Scientist: How can a minibinder grip a site that mixes exposed backbone, greasy side chains and charges? The target is the thiamine biosynthesis protein ThiS from Longimonas.

Target sequence: MSTDTAATIQLNGDPRAIDPPHPLMDLLHDLEIHADTQGVAVAINEDVIRREDWADTTVQPGDEVEVIQALQGG

Starting binder: QLLRRRGRLEMTLEDARPWLRERNRGKSVAEQIETVDDMLEPLTEAHGAAGEEFIEDMKREVLAANGLPPGALAEMEAAAARLAAAKAARR

Computed backbone of the complex, before any changes:
């Protein structure tokens, strides 16, 4: 019998449950970020995920995910 | 203080400076340059030339904080590019 443990990631330092394999785009959509949203940086374990790679990326249990948006002006 | 909204972190470019310093703690100079490029390129997409100047200023800060002259930038950028390529190859 396999043991299923609740899977979590850290999203900008906050724990969040995921259901692996969890598409990055599903996570981004929950944050109101779409493929054409500008000024957004996404990193997993300090590796930047470029916009063209978002759709092909999954998050894994234990990942440290950072989603950052720069405000215009400021 | 950085603003969180629905789990994303919103910041001005001025706020990104101390955030990057923290992220760069303990890294080699080449890793710090790579981090600056990788994080600031997407963050500055809508800032044009001001964004490019911000990126160059951060790289100059990295060099200065590590006792390197401005002329070392090209060497460190080449090393950073090798780090980025190595990460991409692992995928």
């Amino acid at each position: 019998m396999s043991t299923d443990t609740a899977a979590t990631i850290q999203l900008n330092g906050d724990p969040r449950a995921i259901d692996p394999p969890h598409p990055l785009m599903d996570l981004l959509h929950d944050l109101e970020i779409h493929a054409d949203t500008q000024g957004v940086a996404v990193a997993i374990n300090e590796d930047v995920i470029r916009r063209e790679d978002w759709a092909d990326t999954t998050v894994q249990p234990g990942d440290e995910v950072e989603v950052i948006q720069a405000l215009q002006g400021g | 203080q950085l603003l969180r909204r629905r789990g994303r972190l919103e910041m001005t470019l001025e706020d990104a400076r101390p955030w990057l310093r923290e992220r760069n703690r303990g890294k080699s100079v080449a890793e710090q340059i790579e981090t600056v490029d990788d994080m600031l390129e997407p963050l500055t997409e809508a800032h044009g030339a001001a964004g490019e100047e911000f990126i160059e200023d951060m790289k100059r800060e990295v060099l200065a904080a590590n006792g390197l002259p401005p002329g070392a930038l090209a060497e460190m950028e080449a090393a950073a590019a090798r780090l980025a390529a190595a990460k991409a190859a692992r995928r």

Colleague: It has to satisfy polar groups while covering nonpolar ones. All the structures and binding outcomes here are computed predictions, not measurements. Each trial alters the parent, the best design so far.

Scientist: Do G7A and L13V weaken the interaction?

Colleague: Yes, the predicted loss is large. Binder Gly7 makes a backbone hydrogen bond to target Asn12, while binder Leu13 only grazes target Ala70. The variant has no reliable pose, so the cause is unclear.

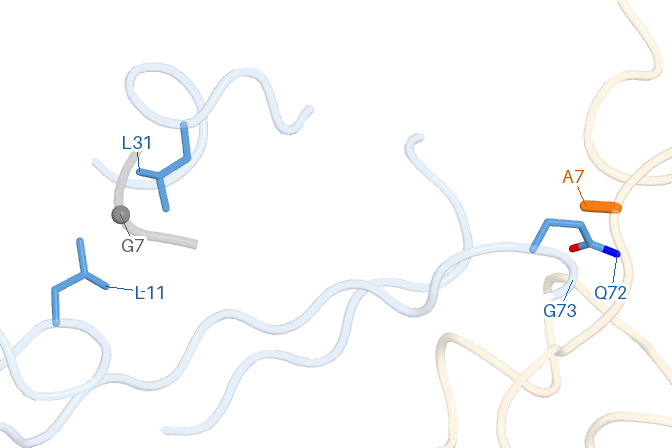
G7A overlaid on the parent's pose near target Leu11 and Leu31, with old side chains gray, new ones orange and target residues blue. Dashes in these pictures mark polar contacts in a single prediction; the description keeps to bonds found in a majority of the models.

Scientist: True or false: P42A with H47N would cost some binding.

Colleague: False, predicted binding improves greatly, and this becomes the parent. In the binder's second helix, Ala42 extends proline's contact with target Ala41 to Gly39 and Val40. Asn47 hydrogen-bonds to the backbone of target Leu71 and Gly73, on a tail histidine only brushed, and binder Leu13 gains backbone pairing with Gly73. Either change could be responsible.

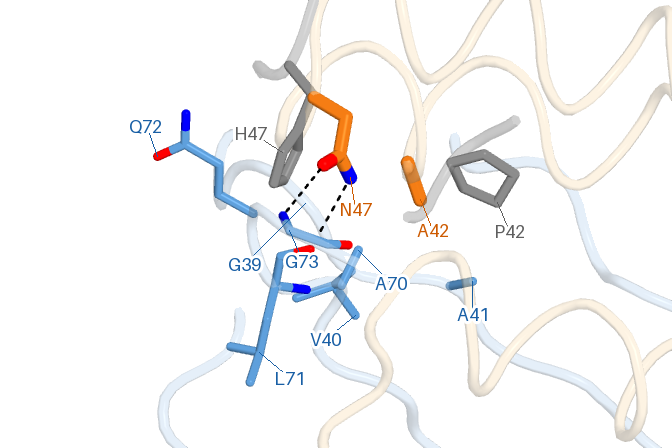
P42A and H47N beside target Gly39 to Ala41 and Ala70 to Gly73.

Scientist: Could L13A with E45I boost binding?

Colleague: No, predicted binding drops sharply. Isoleucine cannot keep binder Glu45's salt bridge to target Arg51 or its hydrogen bond to the Gly39 backbone. Binder position 13 also loses its pairing with target Gly73.

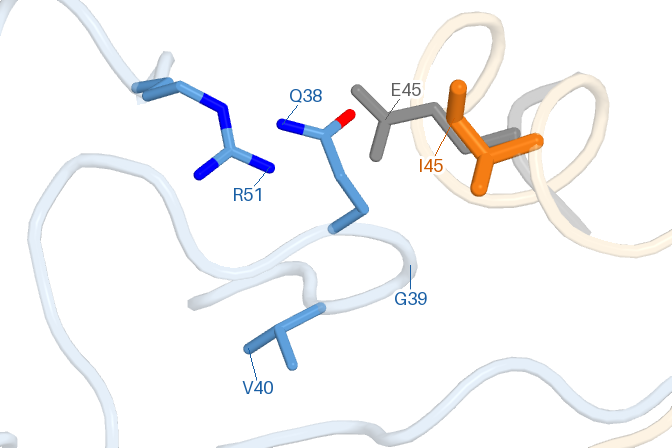
E45I near target Gln38, Gly39 and Arg51.

Scientist: Determine whether binding rises after R8M and D38W.

Colleague: No, it falls steeply in the prediction. Methionine keeps some packing but loses binder Arg8's hydrogen bonds to target Gln69 and the Leu31 and Glu32 backbone. Binder Trp38 covers more surface than aspartate, but may crowd out binder Trp19, which loses target Ala43 and Glu66.

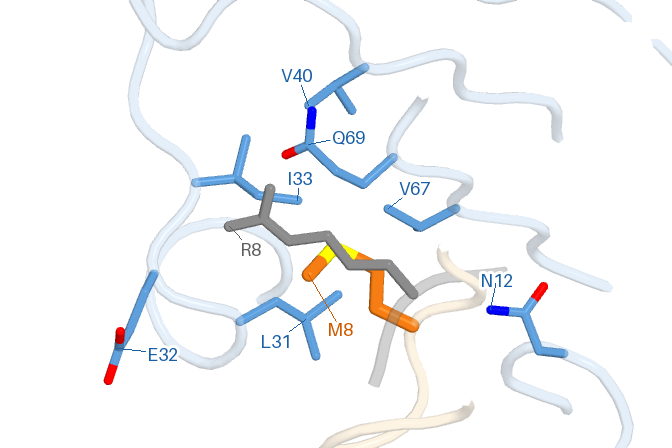
R8M among target Leu31, Ile33, Val67 and Gln69.

Scientist: If the binder carried A42I and A46Q, would binding get stronger?

Colleague: No, it is predicted to weaken greatly. Binder Ile42 touches the same residues as alanine, while binder Gln46 keeps target Ala70 but trades Leu71 for Gly39. I suspect this helix face lies too close for larger side chains.

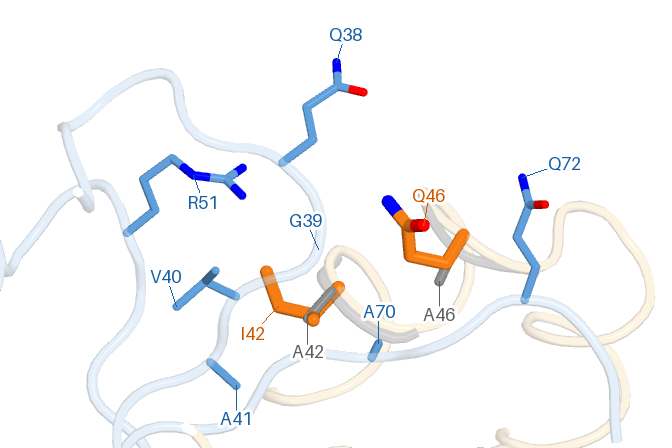
A42I and A46Q near target Gly39, Ala41 and Ala70.

Scientist: Do R6V and E22Q weaken the interaction?

Colleague: Yes, the modelled interaction weakens. Binder Arg6 hardly touches the target, and valine makes no lasting contact, nor does either residue at 22. The effect may be indirect, since binder Arg4 loses target Asn12 and Asp14, although binder Arg5 gains a salt bridge to Glu32.

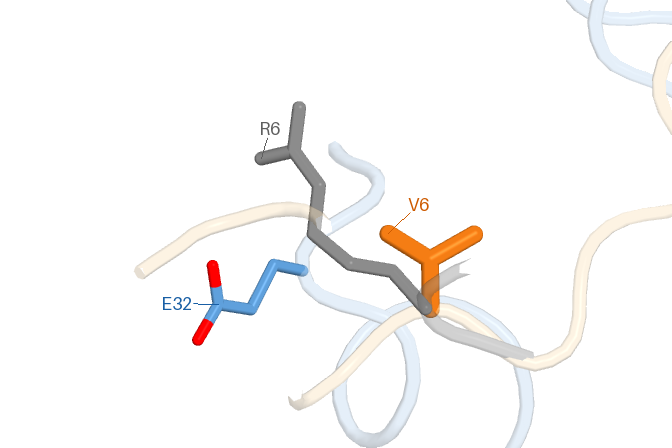
R6V near target Glu32.

Scientist: True or false: T12M with A42Q would cost some binding.

Colleague: True, much predicted binding is lost. Binder Thr12 rests on target Gly73, and binder Ala42 on Gly39 to Ala41. Crowding is plausible, but the variant yields no dependable pose to examine.

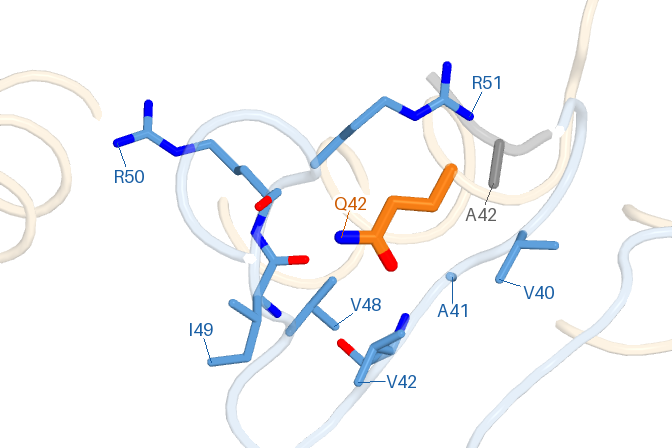
A42Q overlaid on the parent's pose near target Val40, Ala41 and Arg51.

Scientist: Could L9T with A88D boost binding?

Colleague: No, binding is expected to stay about level, so the parent stays. Threonine loses binder Leu9's packing on target Asn12, Glu66 and Ile68, but keeps the strand's backbone pairing with Val67 and Gln69. Binder Asp88 gains a salt bridge to target Arg50 while approaching the like-charged Asp53. These effects may cancel.

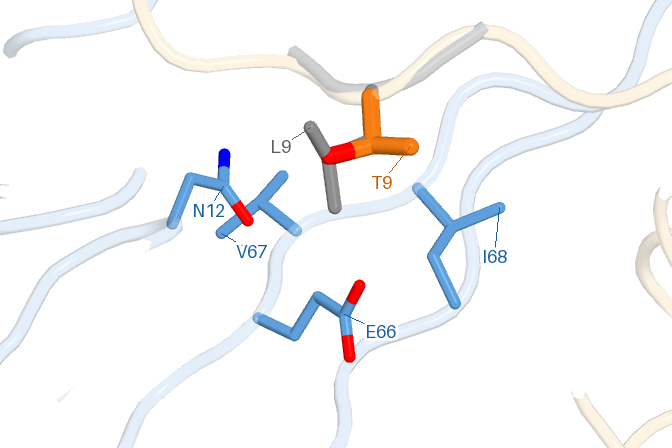
L9T beside target Asn12 and Glu66 to Ile68.

Scientist: Determine whether binding rises after R23N and A46N.

Colleague: No, predicted binding falls a long way, and no trustworthy pose emerges. Neutral asparagine cannot reproduce binder Arg23's salt bridge to target Glu66, and may fit poorly where binder Ala46 meets target Ala70 and Leu71.

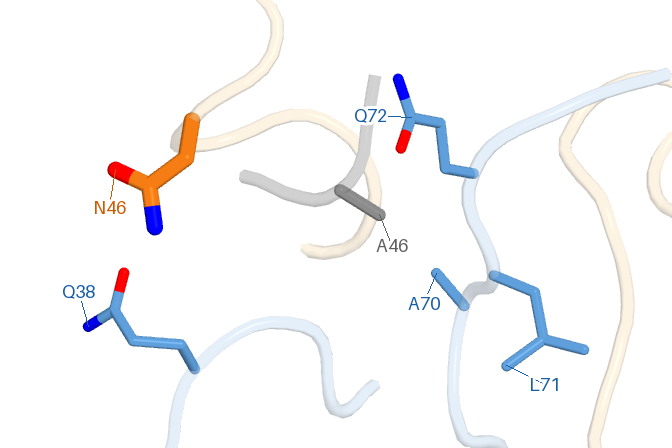
A46N overlaid on the parent's pose near target Ala70 and Leu71.

Scientist: With E10N and D38L, would binding get stronger?

Colleague: No, it is expected to weaken. Binder position 10 still touches target Leu71, and 38 still touches Val48 and Arg50, so the direct contacts explain little. However, binder residues 12 to 14 let go of the target's terminal glycines.

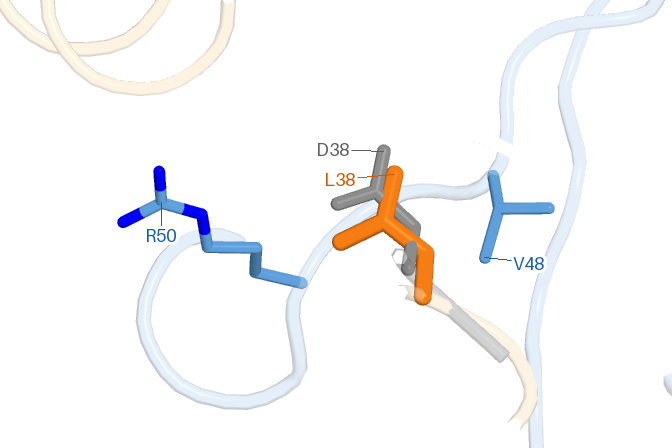
D38L beside target Val48 and Arg50.

Scientist: Do R8Q and R23N weaken the interaction?

Colleague: Yes, the prediction is weaker. Binder Gln8 loses arginine's hydrogen bonds and only skims the target. Binder Asn23 still touches target Glu46 but lacks the Glu66 salt bridge. Reach and charge may matter at either position.

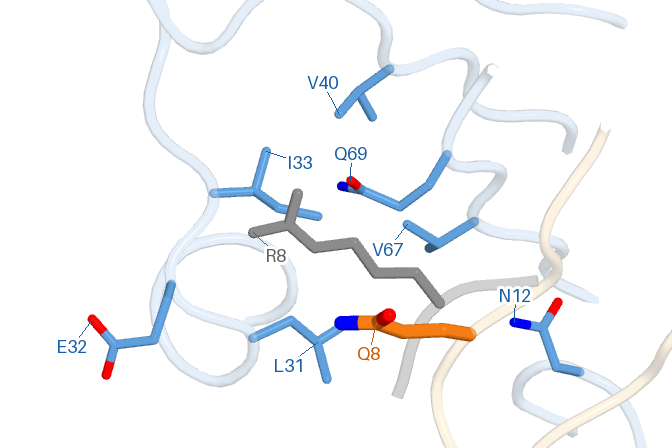
R8Q near target Leu31, Glu32 and Gln69.

Scientist: True or false: L9R with D38E would cost some binding.

Colleague: True, predicted binding drops, despite new salt bridges from binder Arg9 to target Glu66 and binder Glu38 to target Arg50. Leu9's packing disappears, as does binder Arg4's hydrogen bond to target Asn12. Exposed charge pairs may repay little, since water already solvates them well.

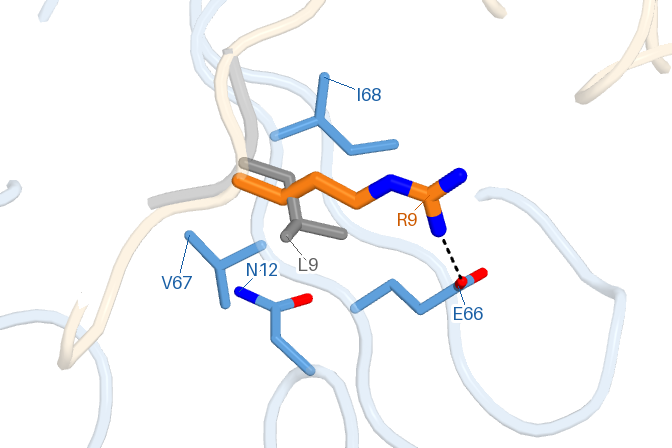
L9R near target Glu66 and Ile68.

Scientist: Could E45A with A46G boost binding?

Colleague: No, the pair is predicted to reduce binding greatly. Binder Ala45 loses glutamate's links to target Arg51 and Gly39. Binder Gly46 lacks the methyl that touched target Ala70 and Leu71, and glycine may also loosen the helix. Contacts with the target's terminal glycines fade too.

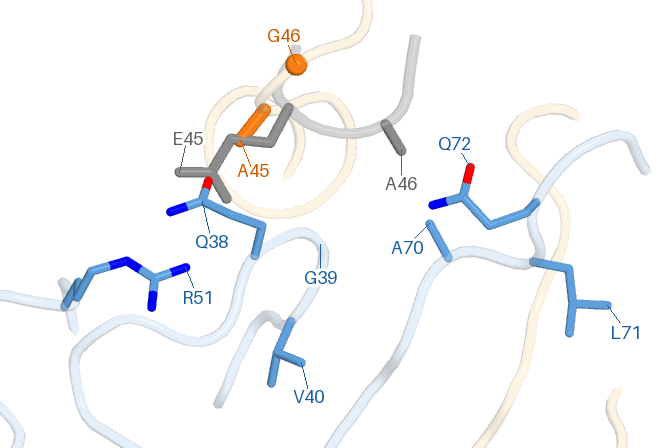
E45A and A46G near target Gly39, Arg51, Ala70 and Leu71.

Scientist: Determine whether binding rises after N47H and A49E.

Colleague: No, computed binding falls. Binder His47 keeps the hydrogen bond to target Leu71 but loses Gly73, as does binder Leu13. Position 49 has no lasting target contact either way, which suggests that asparagine's amide suits the tail better.

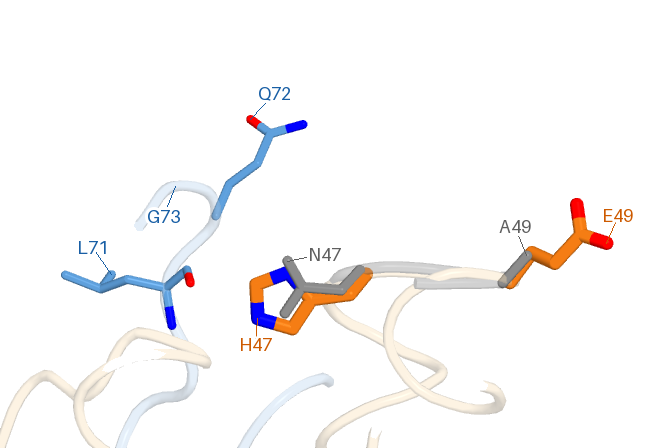
N47H beside target Leu71, Gln72 and Gly73.

Scientist: With R6N and A84S, would binding get stronger?

Colleague: Yes, it is predicted to strengthen, making this the parent. Binder position 6 only grazes target Leu31 before and after, as 84 does Arg50, and binder Glu14 loses its touch on target Gly74. The contacts don't explain the gain.

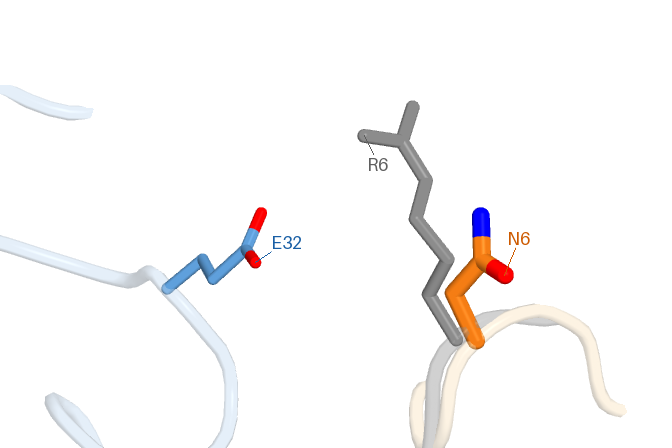
R6N near target Glu32.

Scientist: Do D38N and K87R weaken the interaction?

Colleague: No, the modelled interaction tightens, and both changes enter the parent. Binder Asn38 keeps aspartate's packing and adds a hydrogen bond to the target's Val48 backbone; its amide can donate where a carboxylate cannot. Binder Arg87 forms a salt bridge with target Asp47, which lysine scarcely reached in the parent. Both may contribute.

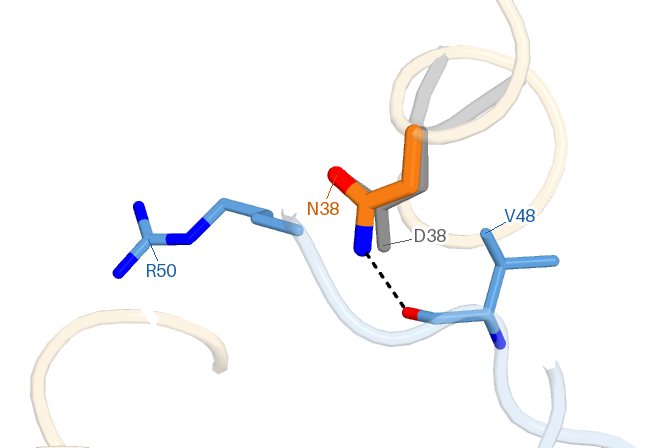
D38N beside target Val48 and Arg50.

Scientist: True or false: G7L with T35H would cost some binding.

Colleague: True, the predicted cost is large. Binder Leu7 adds packing on target Leu31, and binder His35 hydrogen-bonds to the target's Glu46 and Val48 backbone, which threonine only brushed. Yet binder Arg4 loses its bond to target Asn12, and Arg87 its bridge to Asp47. Perhaps the added bulk displaces them, or the loop needs glycine's flexibility.

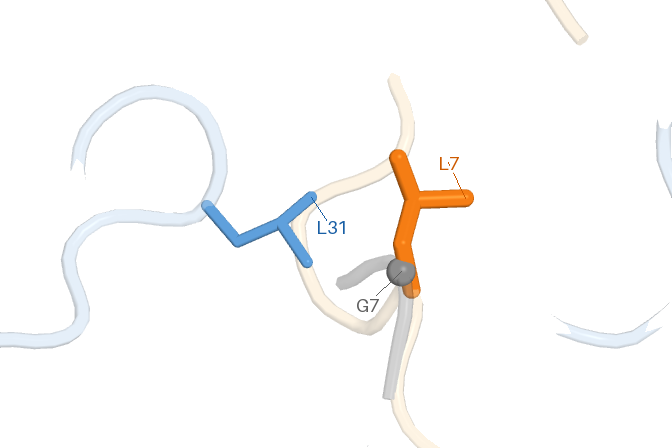
G7L beside target Leu31.

Scientist: Could E45R with R87T boost binding?

Colleague: No, modelled binding suffers severely. Binder Arg45 loses glutamate's bonds to target Gly39 and Arg51, and brings the same charge as Arg51. Binder Thr87 loses the salt bridge to target Asp47, as does binder Lys27.

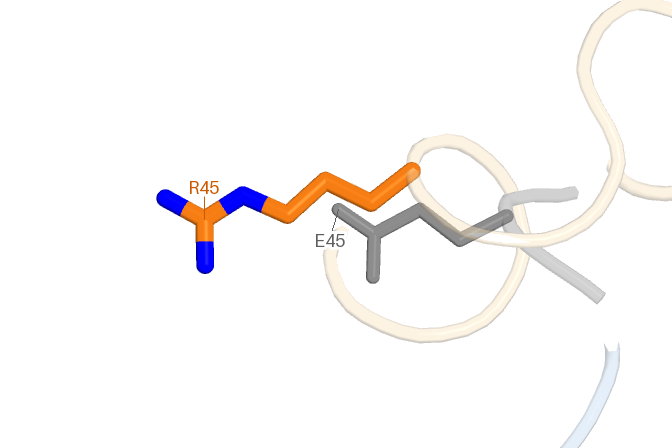
E45R with the parent overlaid on the new pose, where no target residue is close enough to draw.

Scientist: Which design comes out best overall?

Colleague: The one carrying R6N, D38N, P42A, H47N, A84S and K87R. Its predicted binding is far better than the start's, with a confidently modelled interface.

Final binder: QLLRRNGRLEMTLEDARPWLRERNRGKSVAEQIETVDNMLEALTEANGAAGEEFIEDMKREVLAANGLPPGALAEMEAAAARLSAARAARR

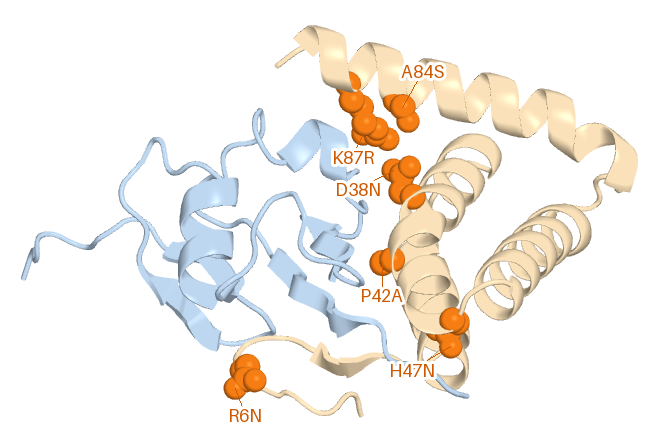
The final complex, with the target pale blue, the binder pale orange and side chains that differ from the start as orange spheres.

Scientist: So what does this target want from a binder?

Colleague: The changes came in pairs, so individual preferences are inferences. The predictions favor a binder strand, residues 9 to 11, paired with the backbone of target Val67, Gln69 and Leu71, with binder Leu9, Met11 and Trp19 covering target Ile68. Ahead of that strand, they favor a flexible Gly7 and a long hydrogen-bond donor, Arg8.

Along the binder's second helix, they favor alanine at 42 and 46, where the fit looks close, and asparagine at 38 and 47 to bond with target backbone at Val48 and the tail. Around the edge, binder Glu45 complements target Arg51, while binder Arg23 and Arg87 complement target Glu66 and Asp47.

They disfavor bulk at binder positions 7, 38, 42 and 46, glycine at 46, losing the acid at 45, and adding contacts at the expense of existing hydrogen bonds.